Mutations in a minibinder designed against very short patch repair endonuclease

The target was bacterial very short patch repair endonuclease.

Target sequence: MADFLSPEQRSERMSRIRSKDTSPELALRRALHALGLRFRVHYRRLPGKPDIALPRFKTVILVHGCFWHRHAGCKIASTPKSKTPFWQEKFDRNVQRDQRNTAAIEELGWKVIVAWECELGSQRKAEEVARRVASEIGQRRPA

Starting binder sequence: MRLRIRTEEGREMAIAFMARLYEEQGLPFDPEAFRRFVSERRAEILRRHGMYEIYRDDVEFVEDE

Computed backbone of the complex, before any changes:
Amino acid sequence: MADFLSPEQRSERMSRIRSKDTSPELALRRALHALGLRFRVHYRRLPGKPDIALPRFKTVILVHGCFWHRHAGCKIASTPKSKTPFWQEKFDRNVQRDQRNTAAIEELGWKVIVAWECELGSQRKAEEVARRVASEIGQRRPA
Amino acid sequence: MRLRIRTEEGREMAIAFMARLYEEQGLPFDPEAFRRFVSERRAEILRRHGMYEIYRDDVEFVEDE
Repeated sequence: MADFLSPEQRSERMSRIRSKDTSPELALRRALHALGLRFRVHYRRLPGKPDIALPRFKTVILVHGCFWHRHAGCKIASTPKSKTPFWQEKFDRNVQRDQRNTAAIEELGWKVIVAWECELGSQRKAEEVARRVASEIGQRRPA
Repeated sequence: MRLRIRTEEGREMAIAFMARLYEEQGLPFDPEAFRRFVSERRAEILRRHGMYEIYRDDVEFVEDE
């Protein structure tokens, strides 16, 4: 008869690893909703299936993890010192994919706004980003 | 919420990221245990650190209804 948890499962449950308290994407979605902005998530009609789309304003918001998308000047986007060639190859692919996706979205007439995870580290910070989005789309006529 | 790994690249990246995160905090990490089982806590850590969107075709974060 097996235990409720394997040794590995029990160890993971007891782990003291520290991580972020909030999901950056969820924090931004809550802030946009609080401002009364209608949006779709993981919008499949566009290249890259952007995280958040506001079709009325032909605007997408890409929520970028700073480590994965290489946020310039950000401490979260440090390059690991071990396996550096491995990581550099993956980062280069990510950056190139981001560039292609942004260009393709813009080619279709949509505005692209990037929201970095470091800007979304608390609900208050996410509210600031959402107000920036509202200001930027207020200057753009809906299509 | 749990992690479903669809590709070996997704598994490789999840393991490498978790190993790095644990190493930075001076904590032991067993990649073979991770391969056998990914707890909900570790899945949430990967999601919160932004792995979700960049590897959308390689991993899936499955909500419990």

All structures and binding outcomes described here were computed, not measured.

The first mutant, R56Y, came out behind the starting design in the prediction. Binder Arg56, in a loop, had hydrogen-bonded to the backbone of target Gly48, and the tyrosine mutant could not be placed reliably on the target. A rigid ring may have been a poor substitute for arginine's flexible reach. The starting design remained the parent sequence.

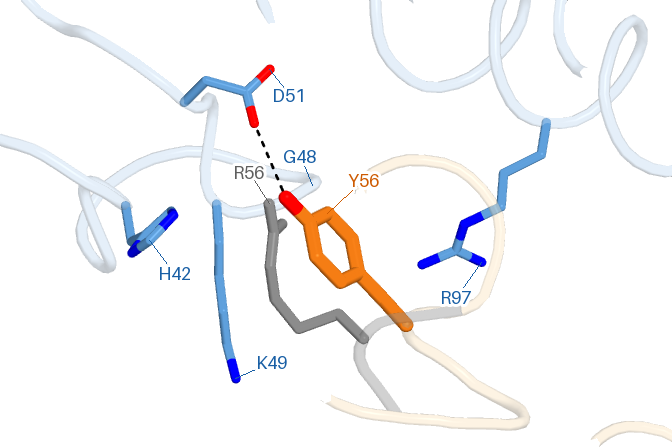
R56Y, with the old side chain in gray, the new one in orange, and target His42, Gly48, Lys49, Asp51 and Arg97 in blue. Only one of the repeated predictions is pictured each time, with dashes for its possible hydrogen bonds; the text follows the consensus of the predictions, so the two can differ.

Q25R, in helix 1, left predicted binding about the same and was not kept. Binder Gln25 had touched target Ile17 and Arg18 and hydrogen-bonded to the Arg18 backbone, whereas arginine lay against Met14 and Ile17. Binder Tyr22 and Leu27 also moved from target Ile17 to Met14, suggesting an even exchange of contacts.

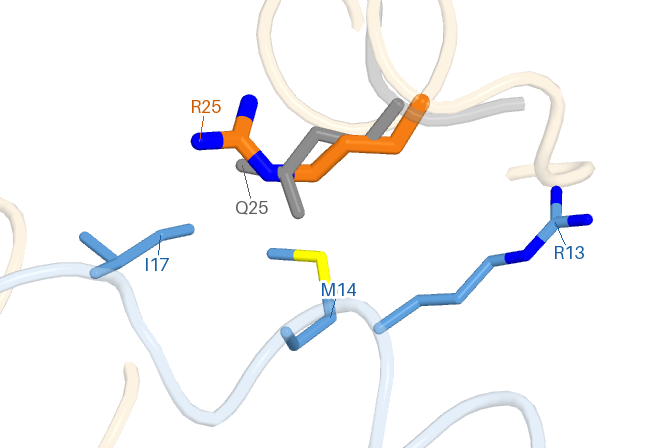
Q25R beside target Arg13, Met14 and Ile17, with the old binder overlaid on the new pose.

With F17L in helix 1 and R41M in helix 3, the modelled interaction got weaker. Binder Phe17 had rested against target Phe67 and Trp68, while binder Arg41 had hydrogen-bonded to the target backbone at Ser15 and Ile17. No dependable complex emerged, and losing either the aromatic ring or the hydrogen-bond donor could have been responsible.

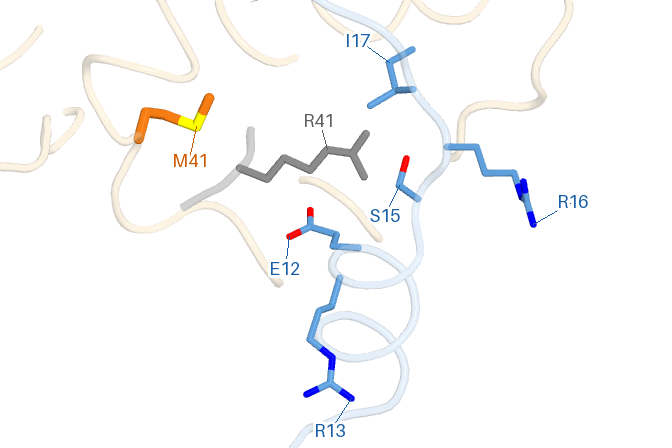
R41M overlaid on the earlier pose, near target Glu12, Ser15 and Ile17.

R41E was predicted to boost binding. Glutamate gave up arginine's backbone hydrogen bonds and instead lay against target Arg18, forming a salt bridge. The binder also repositioned, with its Gln25 now hydrogen-bonding to target Arg13 and Arg16 and its Tyr22 reaching target Met14. An acid plausibly suited this arginine-rich stretch better than another positive charge. This mutant became the parent sequence.

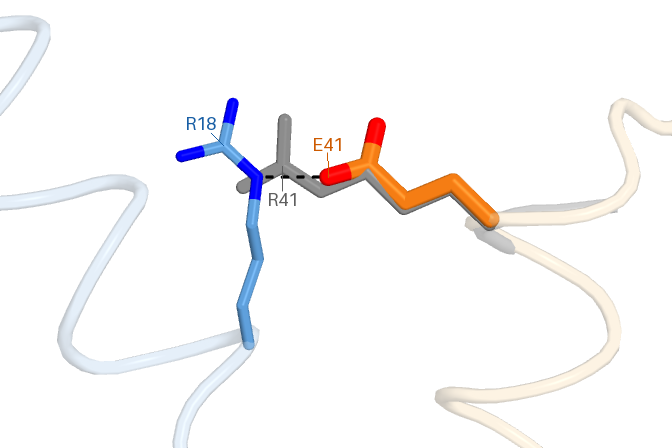
R41E and target Arg18, with the old binder overlaid on the new pose.

The predicted effect of combining the loop mutations F37H and R56Y was negative. Neither residue at binder position 37 made a lasting target contact. Binder Tyr56 only grazed target Lys49, and the hydrogen bond to the Gly48 backbone was gone. This agreed with R56Y alone, although a contribution from F37H could not be excluded.

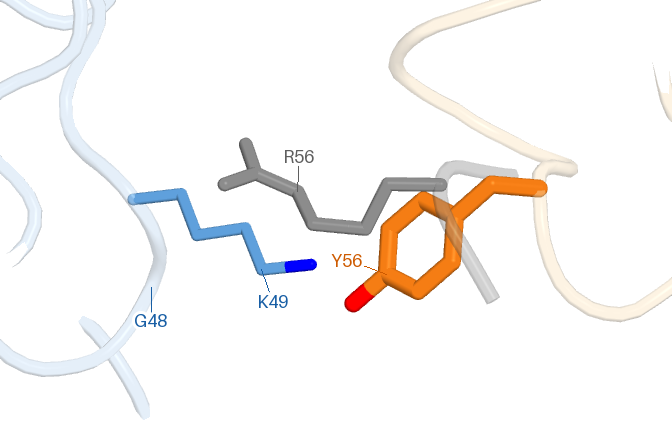
R56Y near target Gly48 and Lys49.

S39L was expected to hurt binding greatly. Binder Ser39, in the loop before helix 3, had no persistent target contact in the parent sequence, yet the mutant yielded no credible complex. The contacts did not explain this result; the loop may need a small polar residue to hold its shape.

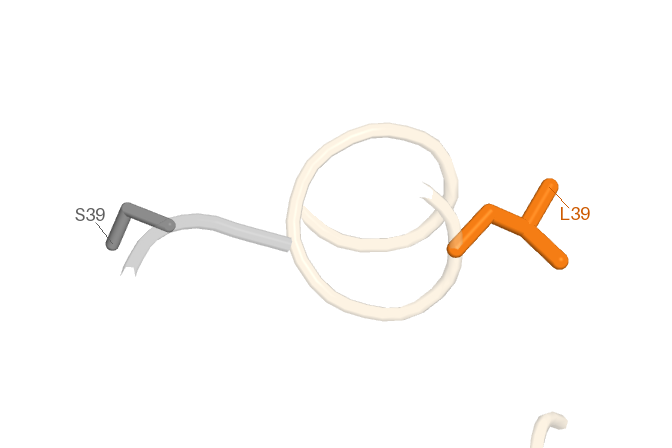
S39L overlaid on the earlier pose, with no target residue close enough to draw.

F17N made the modelled interaction much weaker. Binder Phe17 had nestled among target Phe67, Trp68 and Trp87, and with asparagine the binder's placement became uncertain. A short polar amide probably could not replace the broad nonpolar face that phenylalanine offered this aromatic cluster.

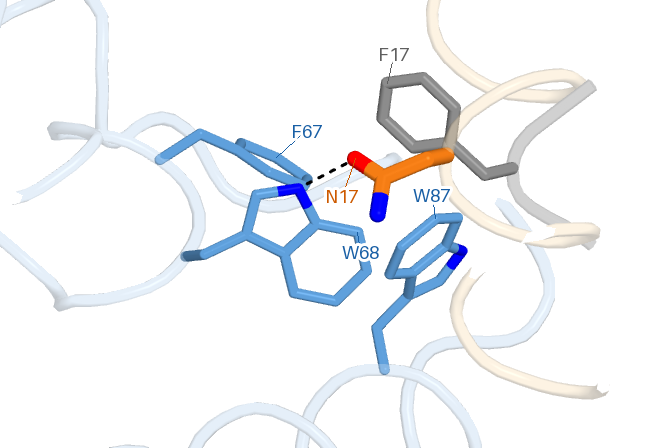
F17N with target Phe67, Trp68 and Trp87.

A16F, in helix 1, came out far behind in the prediction. Binder Ala16 had fitted against target Phe86 and Trp87, whereas phenylalanine reached Phe67, Pro80 and Trp87. The binder sat differently, and its Gln25 lost the hydrogen bonds to target Arg13 and Arg16. Although the ring matched its aromatic neighbors chemically, its bulk appeared to displace the helix.

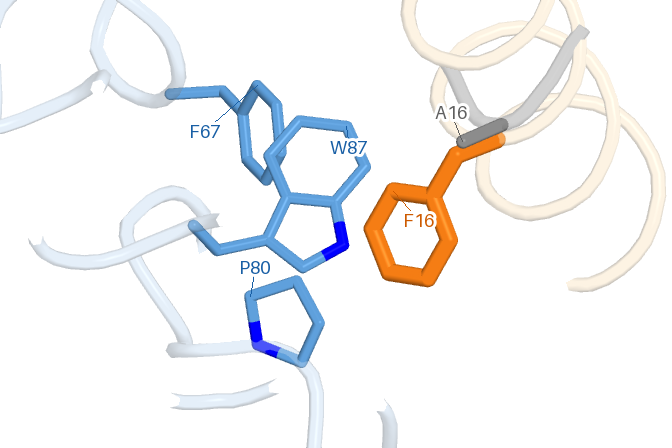
A16F among target Phe67, Pro80 and Trp87, with the old binder overlaid on the new pose.

R48L, in helix 3, was predicted to diminish binding sharply. Binder Arg48 had lain along target Lys20 and hydrogen-bonded to its backbone. A leucine side chain is shorter and cannot donate such a bond, which may explain why no reliable arrangement was found.

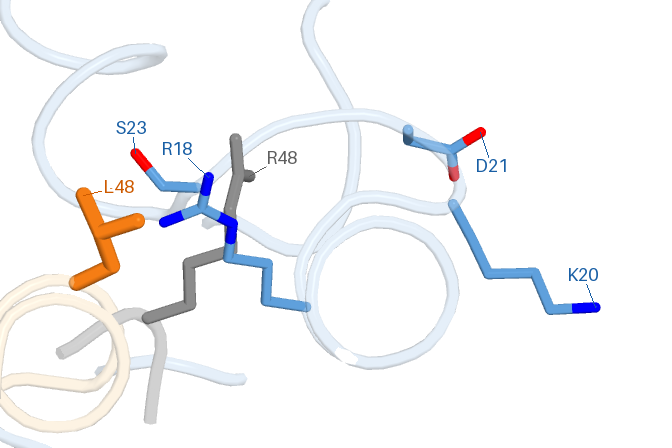
R48L near target Arg18, Lys20, Asp21 and Ser23.

For L21E, in helix 1, the predicted effect was strongly negative. Binder Leu21 had made a hydrophobic contact with target Ile17, and the mutant had no well-defined position on the target. Placing a carboxylate against a nonpolar side chain was probably costly, even in a region rich in arginine.

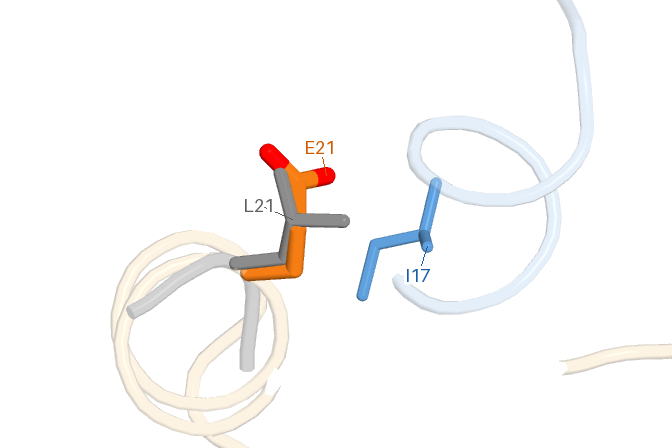
L21E overlaid on the earlier pose, beside target Ile17.

The loop mutation Y55Q also fell far behind the parent sequence in the prediction. Binder Tyr55 had leaned on target Trp68, whereas glutamine merely brushed Arg97. Binder Met13 lost contact with target Trp87, and binder Glu53 lost its hydrogen bond to target His69. The ring may therefore have helped seat the surrounding interface.

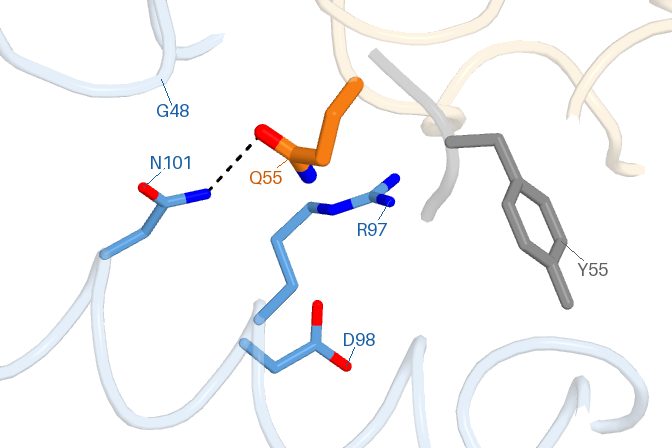
Y55Q near target Gly48, Arg97, Asp98 and Asn101, with the old binder overlaid on the new pose.

Together, L21F and Q25Y were expected to hurt binding. Both new rings in helix 1 touched target Ile17, as their predecessors had, but the hydrogen bonds from binder Gln25 to target Arg13 and Arg16 disappeared. A new backbone bond from binder Gly26 to target Arg13 apparently did not compensate. The effects of the two mutations could not be separated.

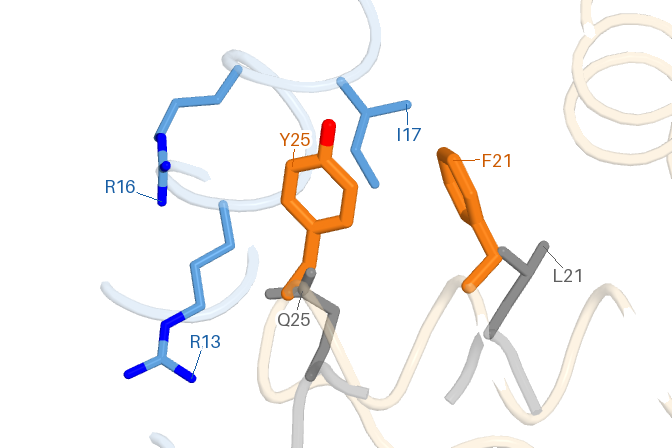
L21F and Q25Y with target Arg13, Arg16 and Ile17.

The modelled interaction got weaker with E41Q. Glutamine still lay against target Arg18 but could not form the salt bridge. Because the two side chains are nearly the same size, this comparison pointed to negative charge as the useful feature of binder Glu41, which was retained.

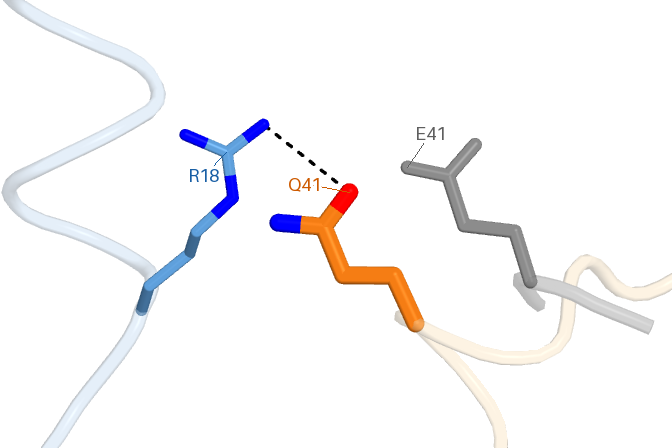
E41Q beside target Arg18.

Pairing F17V with the loop mutation E53L was predicted to diminish binding severely, and no trustworthy complex was obtained. Binder Phe17 had engaged the target's aromatic cluster, and binder Glu53 had hydrogen-bonded to target His69. Valine lacks the ring and leucine the polar group, so either loss could have mattered.

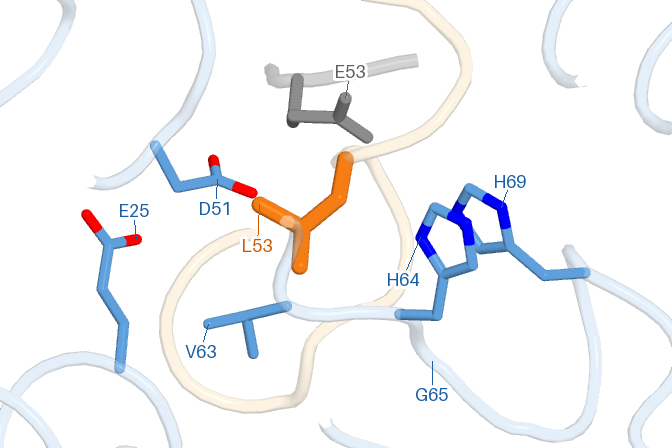
E53L near target Asp51, Val63, His64 and His69.

F17W with H49M, in helix 3, had a strongly negative predicted effect. Binder Phe17 had touched target Trp68 and its aromatic neighbors, and binder His49 had made a backbone hydrogen bond to that same tryptophan. The mutant could not be positioned with confidence. The larger ring may have crowded the cluster, or methionine may have unsettled helix 3.

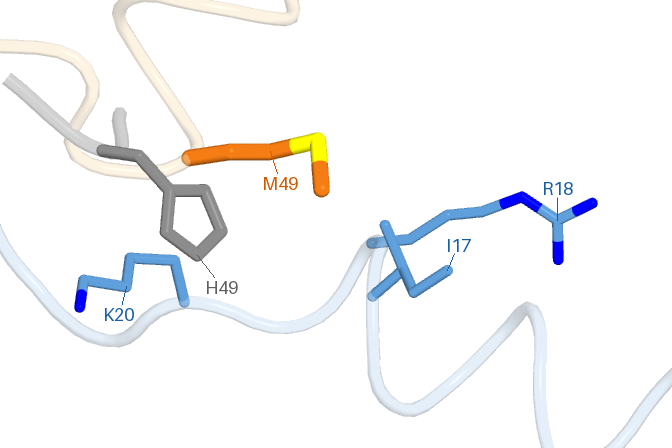
H49M overlaid on the earlier pose, near target Ile17, Arg18 and Lys20.

With I45W, in helix 3, the modelled interaction became far weaker. Binder Ile45 had fitted against target Ile17 and Arg18, one helical turn from binder Glu41. No convincing bound arrangement remained, possibly because the indole was too large for the space beside the salt bridge.

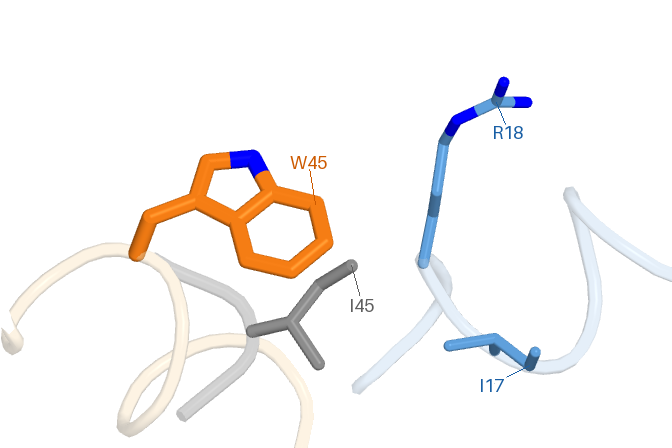
I45W overlaid on the earlier pose, beside target Ile17 and Arg18.

The mutant carrying R20H in helix 1 and I54T in the loop after helix 3 came out far ahead in the prediction. Binder His20 kept arginine's contacts with target Phe67 and Pro80 and added a hydrogen bond to Ser78. Binder Thr54 no longer touched target Asn94, but it preserved the contacts with Trp68 and His69 and the backbone bond to Arg97, while gaining a hydrogen bond to His69.

Elsewhere, binder Glu24 bonded to target Ser78 and binder Glu53 reached target Val63, although binder Leu21 left target Ile17. Both new side chains seemed to add polar pairing while keeping most of the packing, but neither could be credited alone. This mutant became the parent sequence.

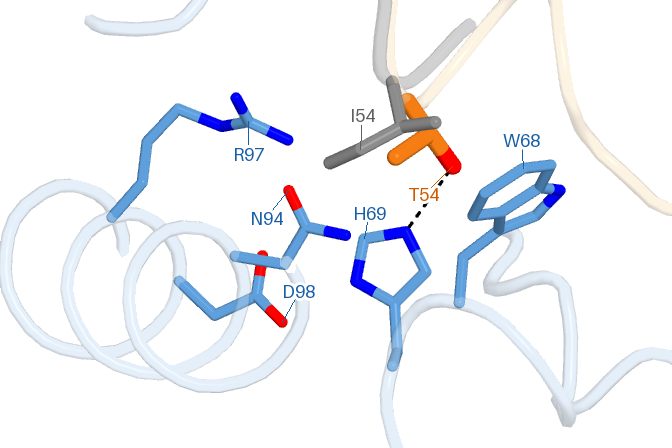
I54T with target Trp68, His69, Asn94 and Arg97.

Y55M was expected to hurt binding badly and was not kept. Binder Tyr55 had rested on target Trp68 and hydrogen-bonded to Asn94, whereas methionine found no stable partner. The salt bridge from binder Glu12 to target Lys90 and the hydrogen bond from binder His49 to target Glu117 also vanished. Since neither polar glutamine nor nonpolar methionine could stand in, tyrosine's rigid ring, perhaps with its hydroxyl, appeared important.

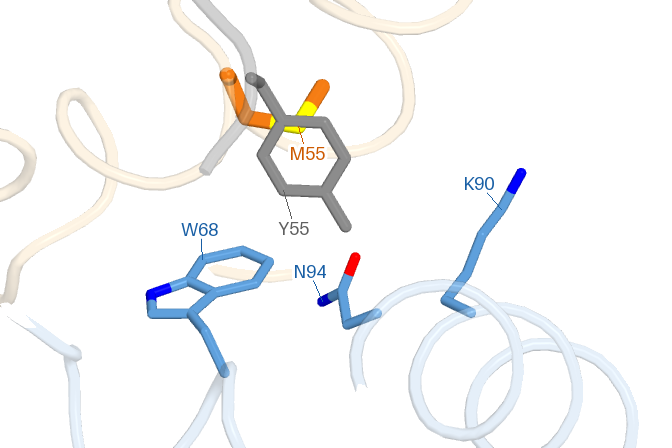
Y55M near target Trp68, Lys90 and Asn94.

The best design overall carried R20H, R41E and I54T, and it finished far ahead of the starting design in the prediction, with a confidently modelled interface.

Final binder sequence: MRLRIRTEEGREMAIAFMAHLYEEQGLPFDPEAFRRFVSEERAEILRRHGMYETYRDDVEFVEDE

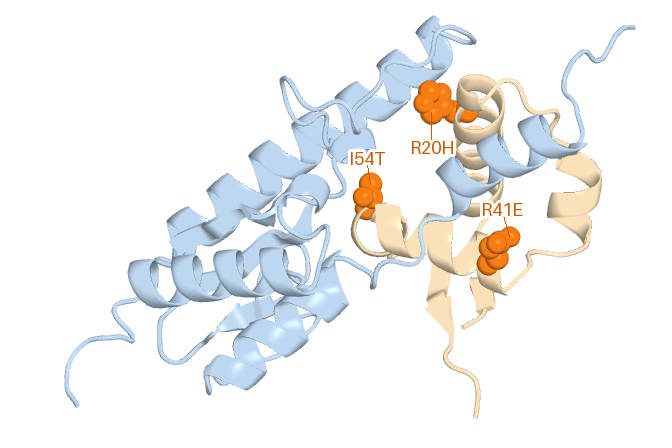
The final complex, with the target in pale blue, the binder in pale orange, and the side chains changed by R20H, R41E and I54T as orange spheres.

Overall, the predictions favored a binder that covered the target's aromatic patch of Phe67, Trp68, Phe86 and Trp87 with closely fitted side chains: a small residue at binder position 16, phenylalanine at 17 and tyrosine at 55, alongside the untested Met13. Around that patch they favored compact hydrogen-bonding residues, tested only as a pair, with binder His20 facing target Ser78 and binder Thr54 facing target His69. Along the target's arginine-rich helix, they favored an acid at binder position 41 opposite target Arg18 and a medium-sized hydrophobic residue at binder position 45 against target Ile17. Binder position 25 tolerated glutamine or arginine, and arginines at 48 and 56 supplied hydrogen bonds to the target backbone.

The predictions disfavored bulky rings at binder positions 16 and 45, loss of the rings at 17 and 55, and loss of the negative charge at 41. They also argued against leucine at 48, tyrosine at 56, glutamate at 21 and leucine at 39, even though the last two positions made no steady target contact in the final model.